Shaping a minibinder for a bacterial fumarate lyase domain

The target is a bacterial protein containing a fumarate lyase N-terminal domain, and the sequence used here may be only part of the full protein. Its binding site is mostly helical, a stretch of hydrophobic side chains with charged residues along its edges.

Target sequence: MIERYARPEMSAIWTEENKFNAWLEVEILACEAWAELGVIPKEDVVTMRKNASFDIGRILEIEQDTRHDVVAFTRAVSESLGEERKWVHYGLTSTDVVDTALSYLLKQANDILLKDIERFVDILKEKAKKSTNIPS

The binder is a 71-residue miniprotein with two helices joined by a loop.

Starting binder sequence: NDEQILRVVQRVMSELAALMAEEAELFAQDAAARGDSKLMWKKIKQIARVKEKFREVLDKGTDQVKDIMNQ

Modelled complex:
């Protein structure tokens, strides 16, 4: 008997791939904010949003040299880009990326929990309606 | 049966409160992990496990209420 999750949508949040997806989203969102401030050219950020990518195997290779997972990640993402790679991680620390991505993933998990809470509340409301015999 | 449903609600609320306290304790331990992404990721997996238990409590509670309503 293997450990089972009733709803695999929760376990998908906590994969290594989704961790790096969240790191990438934080990096791109930061650049988009800089573009709104006129610091980063908007066209560069549009290109980054479209083209920025990573390969986990490549991140792990780079980490052998950097001995730092966020640095390895940002280098791997930069390899997927042209001149706009200079904006990767602009104005951010590794802690900013990790902490913000964590909050982003926790929000996704909490949104799933909220649906479960809403479902529980809904069944209780159905019981209350039957008990009161209120005409529709 | 209203009494049976009330007991399910009380149990669910008690179990969720215990899980919330467990999660809060895990977050309180997080200060030492700042600046170490691998330690933070390990911590988050513990929190994720608590959140999955939270879902199980709600799923079981929902099913129990449905069963009682169908009696």
């Amino acid at each position: 008997m293997i450990e089972r999750y009733a709803r695999p949508e929760m376990s998908a949040i906590w994969t290594e791939e989704n961790k790096f997806n969240a790191w990438l989203e934080v990096e791109i969102l930061a650049c988009e904010a800089w573009a709104e401030l006129g610091v980063i050219p908007k066209e560069d950020v549009v290109t980054m949003r479209k083209n920025a990518s990573f390969d986990i195997g490549r991140i792990l290779e780079i980490e052998q040299d950097t001995r730092h997972d966020v640095v390895a990640f940002t280098r791997a993402v930069s390899e997927s880009l042209g001149e706009e790679r200079k904006w990767v991680h602009y104005g951010l620390t590794s802690t900013d990326v990790v902490d913000t991505a964590l909050s982003y993933l926790l929000k996704q998990a909490n949104d799933i929990l909220l649906k479960d809470i809403e479902r529980f509340v809904d069944i209780l409301k159905e019981k209350a309606k039957k008990s009161t015999n209120i005409p529709s | 049966n209203d009494e049976q449903i009330l007991r399910v609600v009380q149990r669910v609320m008690s179990e969720l409160a215990a899980l919330m306290a467990e999660e809060a304790e895990l977050f309180a331990q997080d200060a030492a992990a700042r600046g170490d992404s691998k330690l933070m990721w390990k911590k988050i997996k513990q929190i994720a496990r608590v959140k999955e238990k939270f879902r199980e409590v709600l799923d079981k509670g929902t099913d129990q209420v449905k069963d009682i309503m169908n009696q």

All structures and binding effects described here are computed, and none has been measured.

In the starting model, the binder's second helix runs along the site, from target E63 and D69 at one end, past W14 and L113, to I123 and K130 at the other. The first helix adds contacts alongside it, and R34 in the binder's loop forms a salt bridge with target D99. Each trial makes one mutation in the binder and compares it with the parent sequence, meaning the best design up to that point.

Trial 1 makes K51A, which is predicted to weaken binding greatly. Binder K51, in the second helix, lies against target A109 and L113 and hydrogen bonds to N110. Lysine suits this mixed surface because it has a hydrocarbon stem and a polar tip. Alanine has neither the reach nor the polar group, which probably explains why the model cannot place the variant reliably. K51 stays.

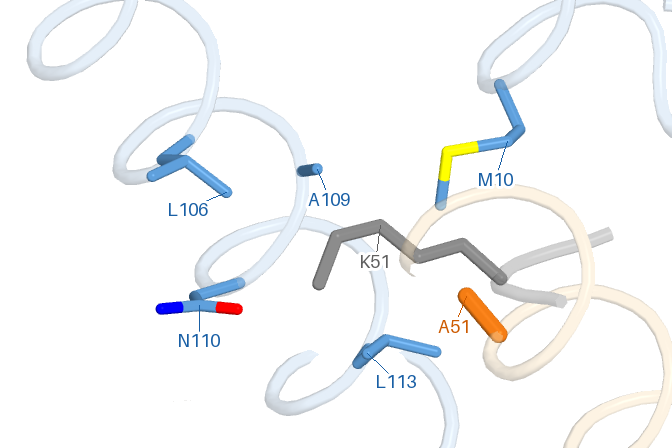
K51A, with the old side chain in gray, the new one in orange, and target residues including A109, N110 and L113 in blue. Only one of the repeated predictions is pictured each time, with dashes for its possible hydrogen bonds; some don't hold up in repeat predictions, and the text doesn't count them.

Trial 2 tries K51L at the same position, and predicted binding is weaker. Leucine could in principle cover target A109 and L113, but it cannot hydrogen bond to N110, and the variant's placement is uncertain. Together, the two substitutions suggest that the polar tip of lysine matters as well as its stem.

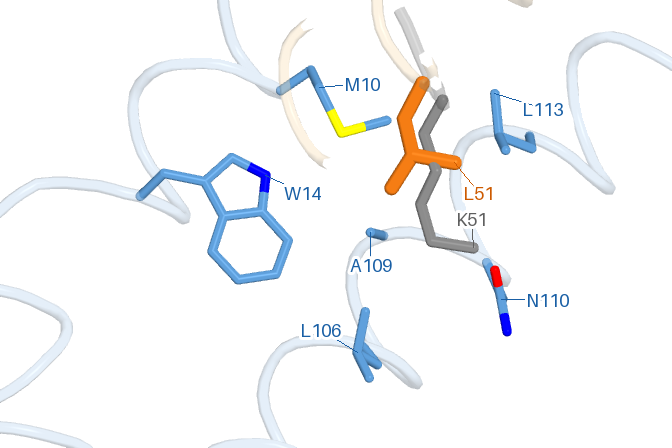
K51L beside target L106, A109, N110 and L113.

In trial 3, T62L is strongly disfavored by the calculation. Binder T62, further along the second helix, only grazes target F120 and I123. Leucine might seem a natural partner for them, yet no dependable bound structure emerges. The larger side chain may not fit between the helices, though the contacts alone do not establish a cause.

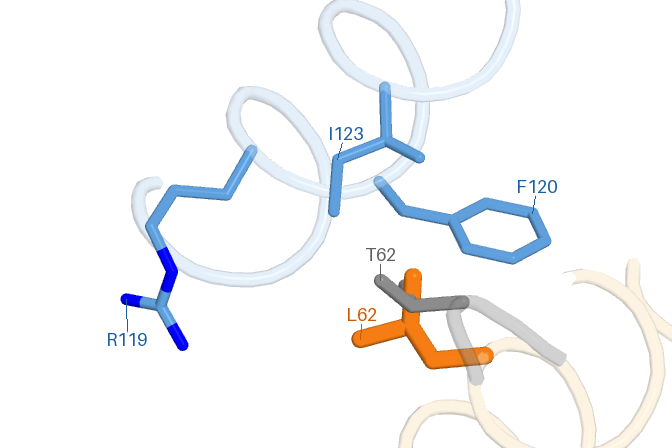
T62L near target R119, F120 and I123.

Trial 4, E52D, leaves predicted binding about the same. Binder E52, on the second helix, brushes target M10, and the shorter aspartate brushes M10 and S11 while keeping the negative charge. Nearby, binder K51 gains contact with target M10, and binder R55 stops packing against target R7. These shifts bring no clear benefit, so the parent sequence keeps E52.

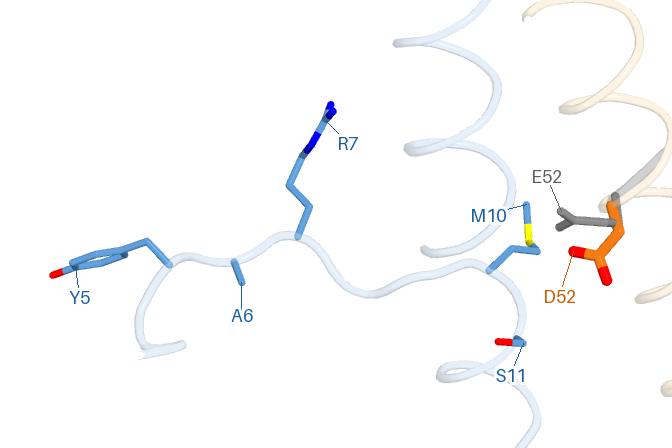
E52D with target R7, M10 and S11.

L58K, in trial 5, makes the design much less likely to bind, by the model. Binder L58 sits in the second helix against target D116, I117 and F120. Lysine might pair with the aspartate, but it would also bring a charge against hydrophobic side chains. The cost of burying that charge is a likely reason that the model finds no convincing complex.

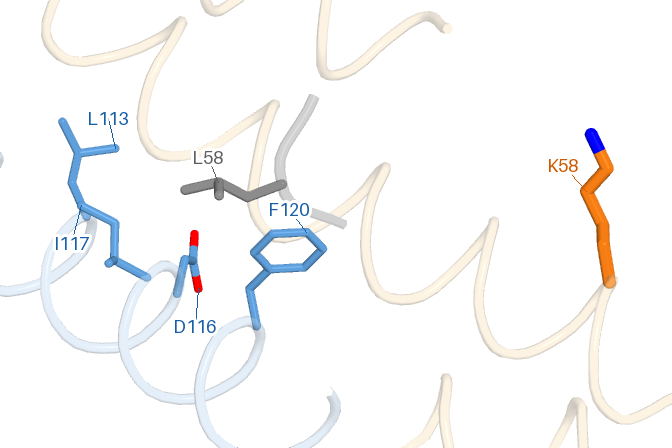
L58K, laid onto the parent's pose, with target L113, D116, I117 and F120.

Trial 6 introduces W41D, and predicted binding is far weaker. Early in the second helix, binder W41 spreads its broad ring across target W14, K19 and L105. Aspartate is small, charged and most stable in water, so it presumably cannot replace that packing, even with a target lysine nearby. The variant has no reliable bound position.

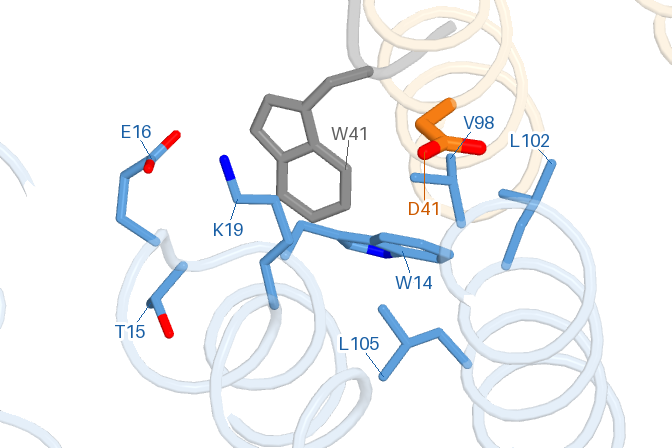
W41D, superimposed on the parent's pose, with target W14, K19, L102 and L105.

In trial 7, M40E is predicted to diminish binding sharply. Binder M40 makes only light contact with target V98, D99 and L102, yet with glutamate there the model cannot settle on a complex. Repulsion from target D99 and a charge beside hydrophobic residues are both plausible causes. The starting design remains the parent sequence.

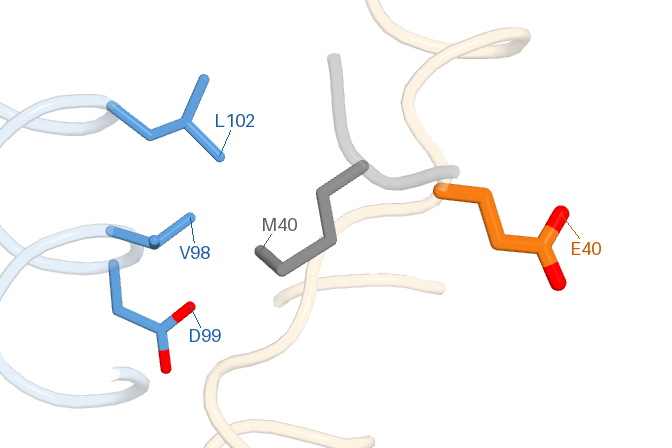
M40E, laid onto the parent's pose, beside target V98, D99 and L102.

Trial 8 makes I44A, which is predicted to boost binding greatly. Binder I44, on the second helix, touches target W14, L102 and L106, whereas alanine keeps only the contact with W14 in this model. Touching fewer residues is no loss here, perhaps because the branched isoleucine crowds the interface and a methyl group lets the helix sit more comfortably. I44A is carried forward into the parent sequence.

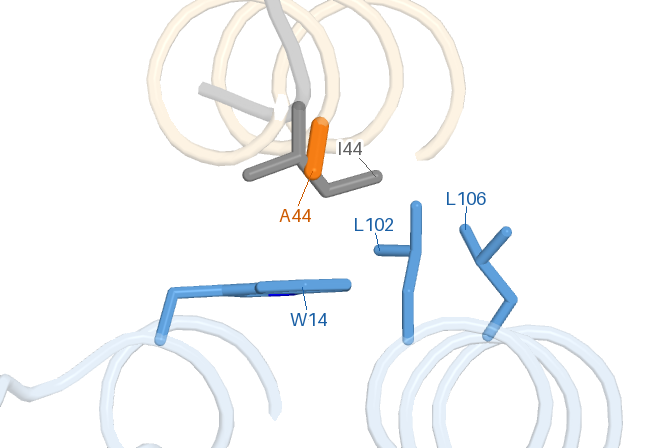
I44A facing target W14, L102 and L106.

With D59Q in trial 9, predicted binding is essentially unchanged. Binder D59, on the second helix, forms salt bridges with target R7 and R119 but also lies close to the negative target D116. Glutamine makes no lasting contact with the target. The lost attraction and the relieved repulsion may roughly cancel. The parent sequence keeps D59.

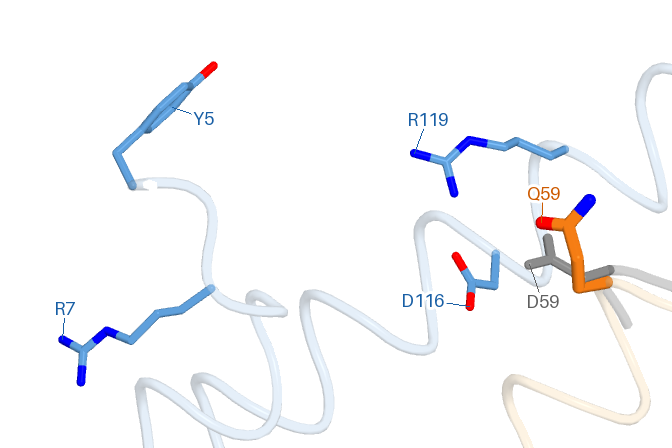
D59Q among target R7, D116 and R119.

Trial 10, M69Q, is disfavored by the calculation. Near the end of the second helix, binder M69 rests on target I123, E126, K127 and K130. Glutamine retains only K127, and a hydrogen bond gained between binder D2 and target S131 does not make up the difference. Long charged side chains have hydrocarbon stems, and methionine probably covers these better than a polar amide does. M69 stays.

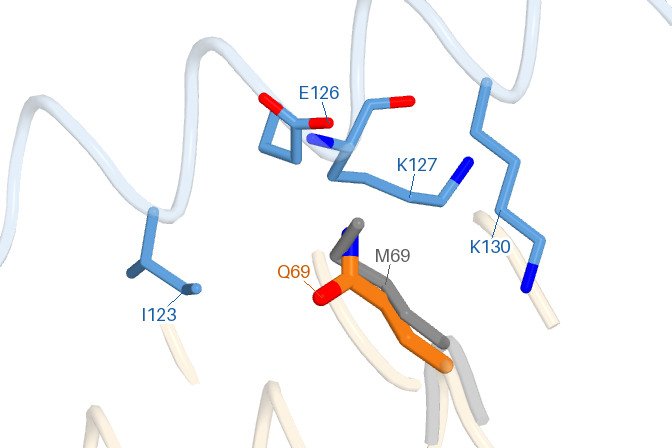
M69Q with target I123, E126, K127 and K130.

In trial 11, R55K is predicted to weaken binding by a large margin. Binder R55, in the middle of the second helix, forms salt bridges with target E9 and D116 and lies against M10, I112 and L113, despite the nearby positive charge of target R7. Lysine preserves the charge but yields no trustworthy complex. Arginine's longer reach and broad, flat head are probably needed to engage both acids at once.

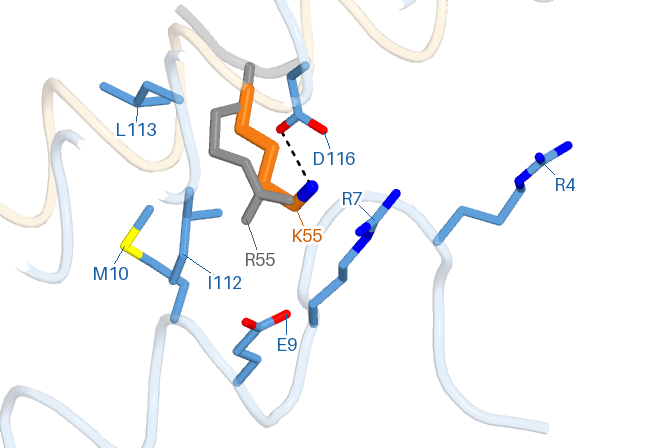
R55K with target E9, M10, I112, L113 and D116.

E52H, in trial 12, leaves the design far less likely to bind, by the model. In the current parent sequence, binder E52 rests against target M10, while the histidine variant cannot be placed with confidence. That modest contact does not explain so large an effect, and the mutation is dropped.

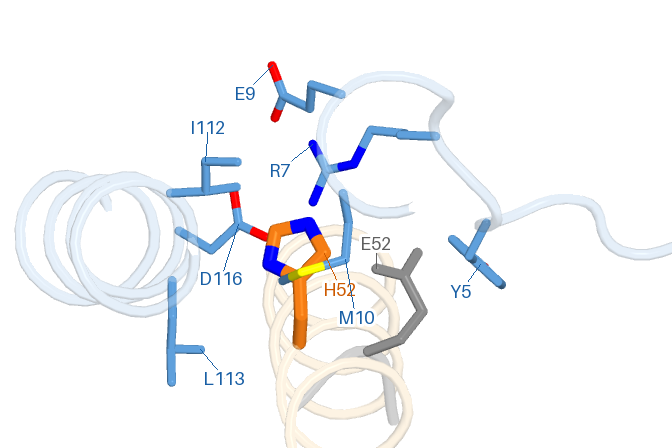
E52H, superimposed on the parent's pose, near target R7, E9 and M10.

Trial 13 tests E52Y, and the calculation shows no real preference. Tyrosine lies against target M10 as glutamate does, while binder K38 loses its packing against target D69. Since position 52 accepts both a small acid and a large neutral ring, neither lost charge nor added bulk alone accounts for the histidine result. E52 remains.

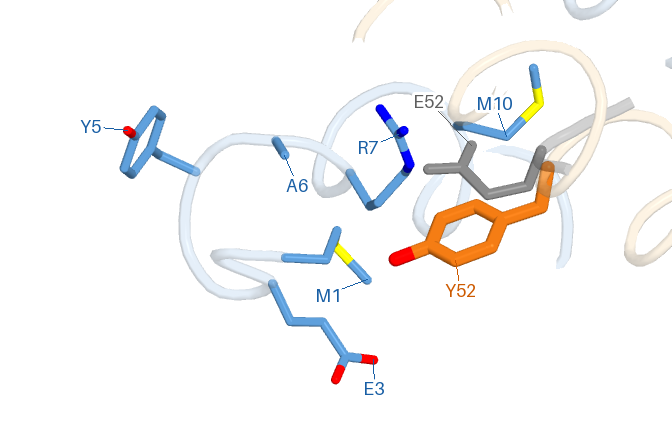
E52Y near target Y5, R7 and M10.

In trial 14, F54M is predicted to strengthen binding. On the second helix, both the old phenylalanine and the new methionine contact target L113. The only added interaction puts binder K66 near the like charge of target R119, so the contacts do not explain the gain. Flexible methionine may simply fit the surface better than a rigid ring. F54M joins I44A in the parent sequence.

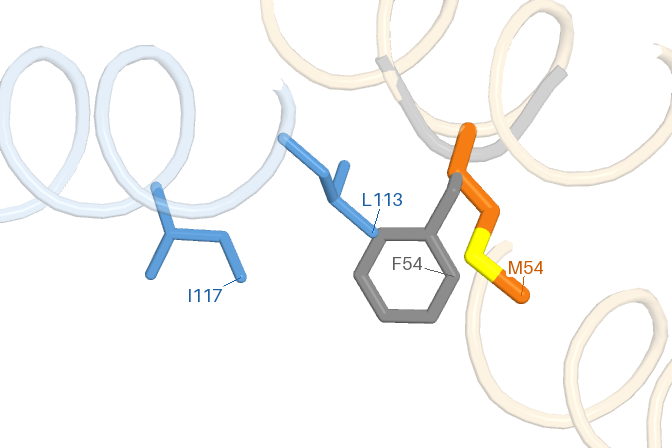
F54M beside target L113 and I117.

Trial 15 makes D30L, and predicted binding is stronger. Binder D30, late in the first helix, hardly reaches target L102. Leucine packs against it, and binder W41 gains contact with the same target residue. Replacing a charge with a hydrophobic side chain appears to extend the nonpolar cluster around target L102. The parent sequence now carries D30L/I44A/F54M.

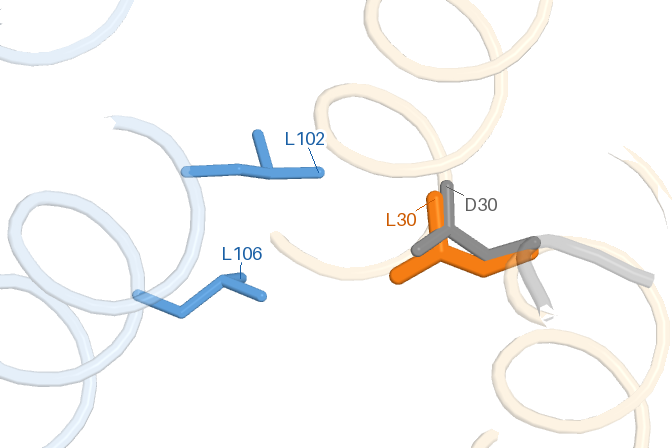
D30L with target L102 and L106.

E56Y, in trial 16, makes little difference to predicted binding. Binder E56, on the second helix, skims target Y5 and R7, whereas tyrosine reaches target I2. Binder K38 gains a salt bridge with target D69, and binder I47 meets target L106, but binder L30 and A44 both lose contact with target L102. The gains and losses seem to balance, and the mutation is not kept.

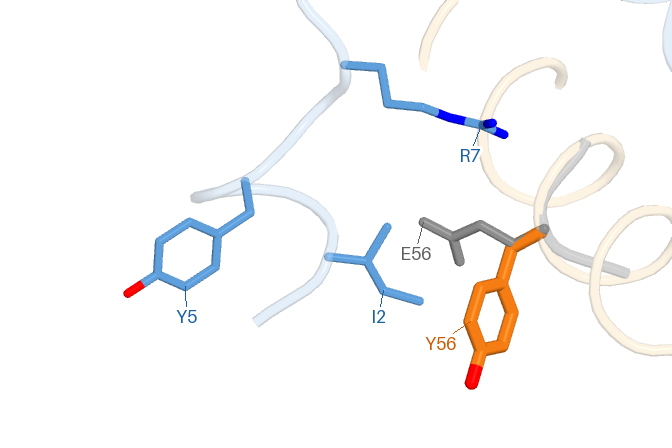
E56Y near target I2, Y5 and R7.

Trial 17 tries A44V, which is predicted to diminish binding. In this parent sequence, binder A44 touches target W14 and L102. Valine keeps both and adds L106, restoring the contacts that isoleucine makes in the starting design. Both branched residues rank below alanine, which supports the idea that space here is tight. A44 stays.

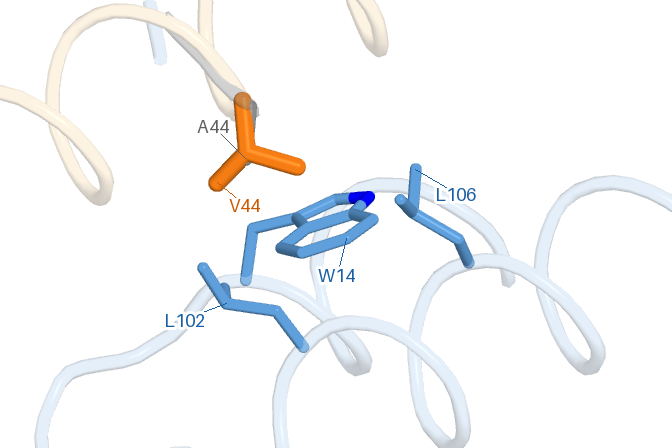
A44V facing target W14, L102 and L106.

The best design overall is D30L/I44A/F54M, from trial 15. Its predicted binding is much stronger than that of the starting design, and its interface is modelled with confidence.

Final binder sequence: NDEQILRVVQRVMSELAALMAEEAELFAQLAAARGDSKLMWKKAKQIARVKEKMREVLDKGTDQVKDIMNQ

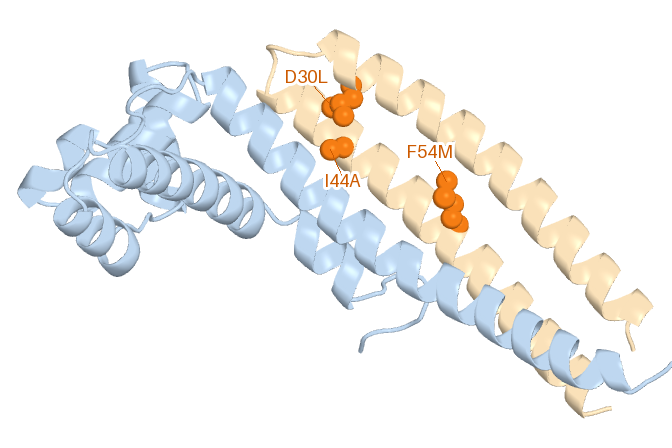
The whole final complex, with the target in pale blue, the binder in pale orange and the D30L/I44A/F54M side chains as orange spheres.

Against this target, the predictions favor an interface carried mainly by the binder's second helix, with hydrophobic side chains along its length. Binder M40 and W41 cover the patch around target W14 and L102, helped by a leucine at position 30 on the first helix. Binder L58 meets target I117 and F120, and binder M69 lies across target I123 and K127. Fit appears to count for more than size, since alanine is preferred at binder position 44 and methionine does better than phenylalanine at 54.

Among polar residues, the predictions favor lysine at binder position 51, reaching target N110, and arginine at 55, pairing with target E9 and D116. Binder positions 52, 56 and 59 allow some variation, although histidine at 52 is strongly disfavored. The other changes to avoid, by the model, are the charged substitutions tried at binder positions 40, 41 and 58, glutamine at 69, and larger branched side chains at 44 and 62.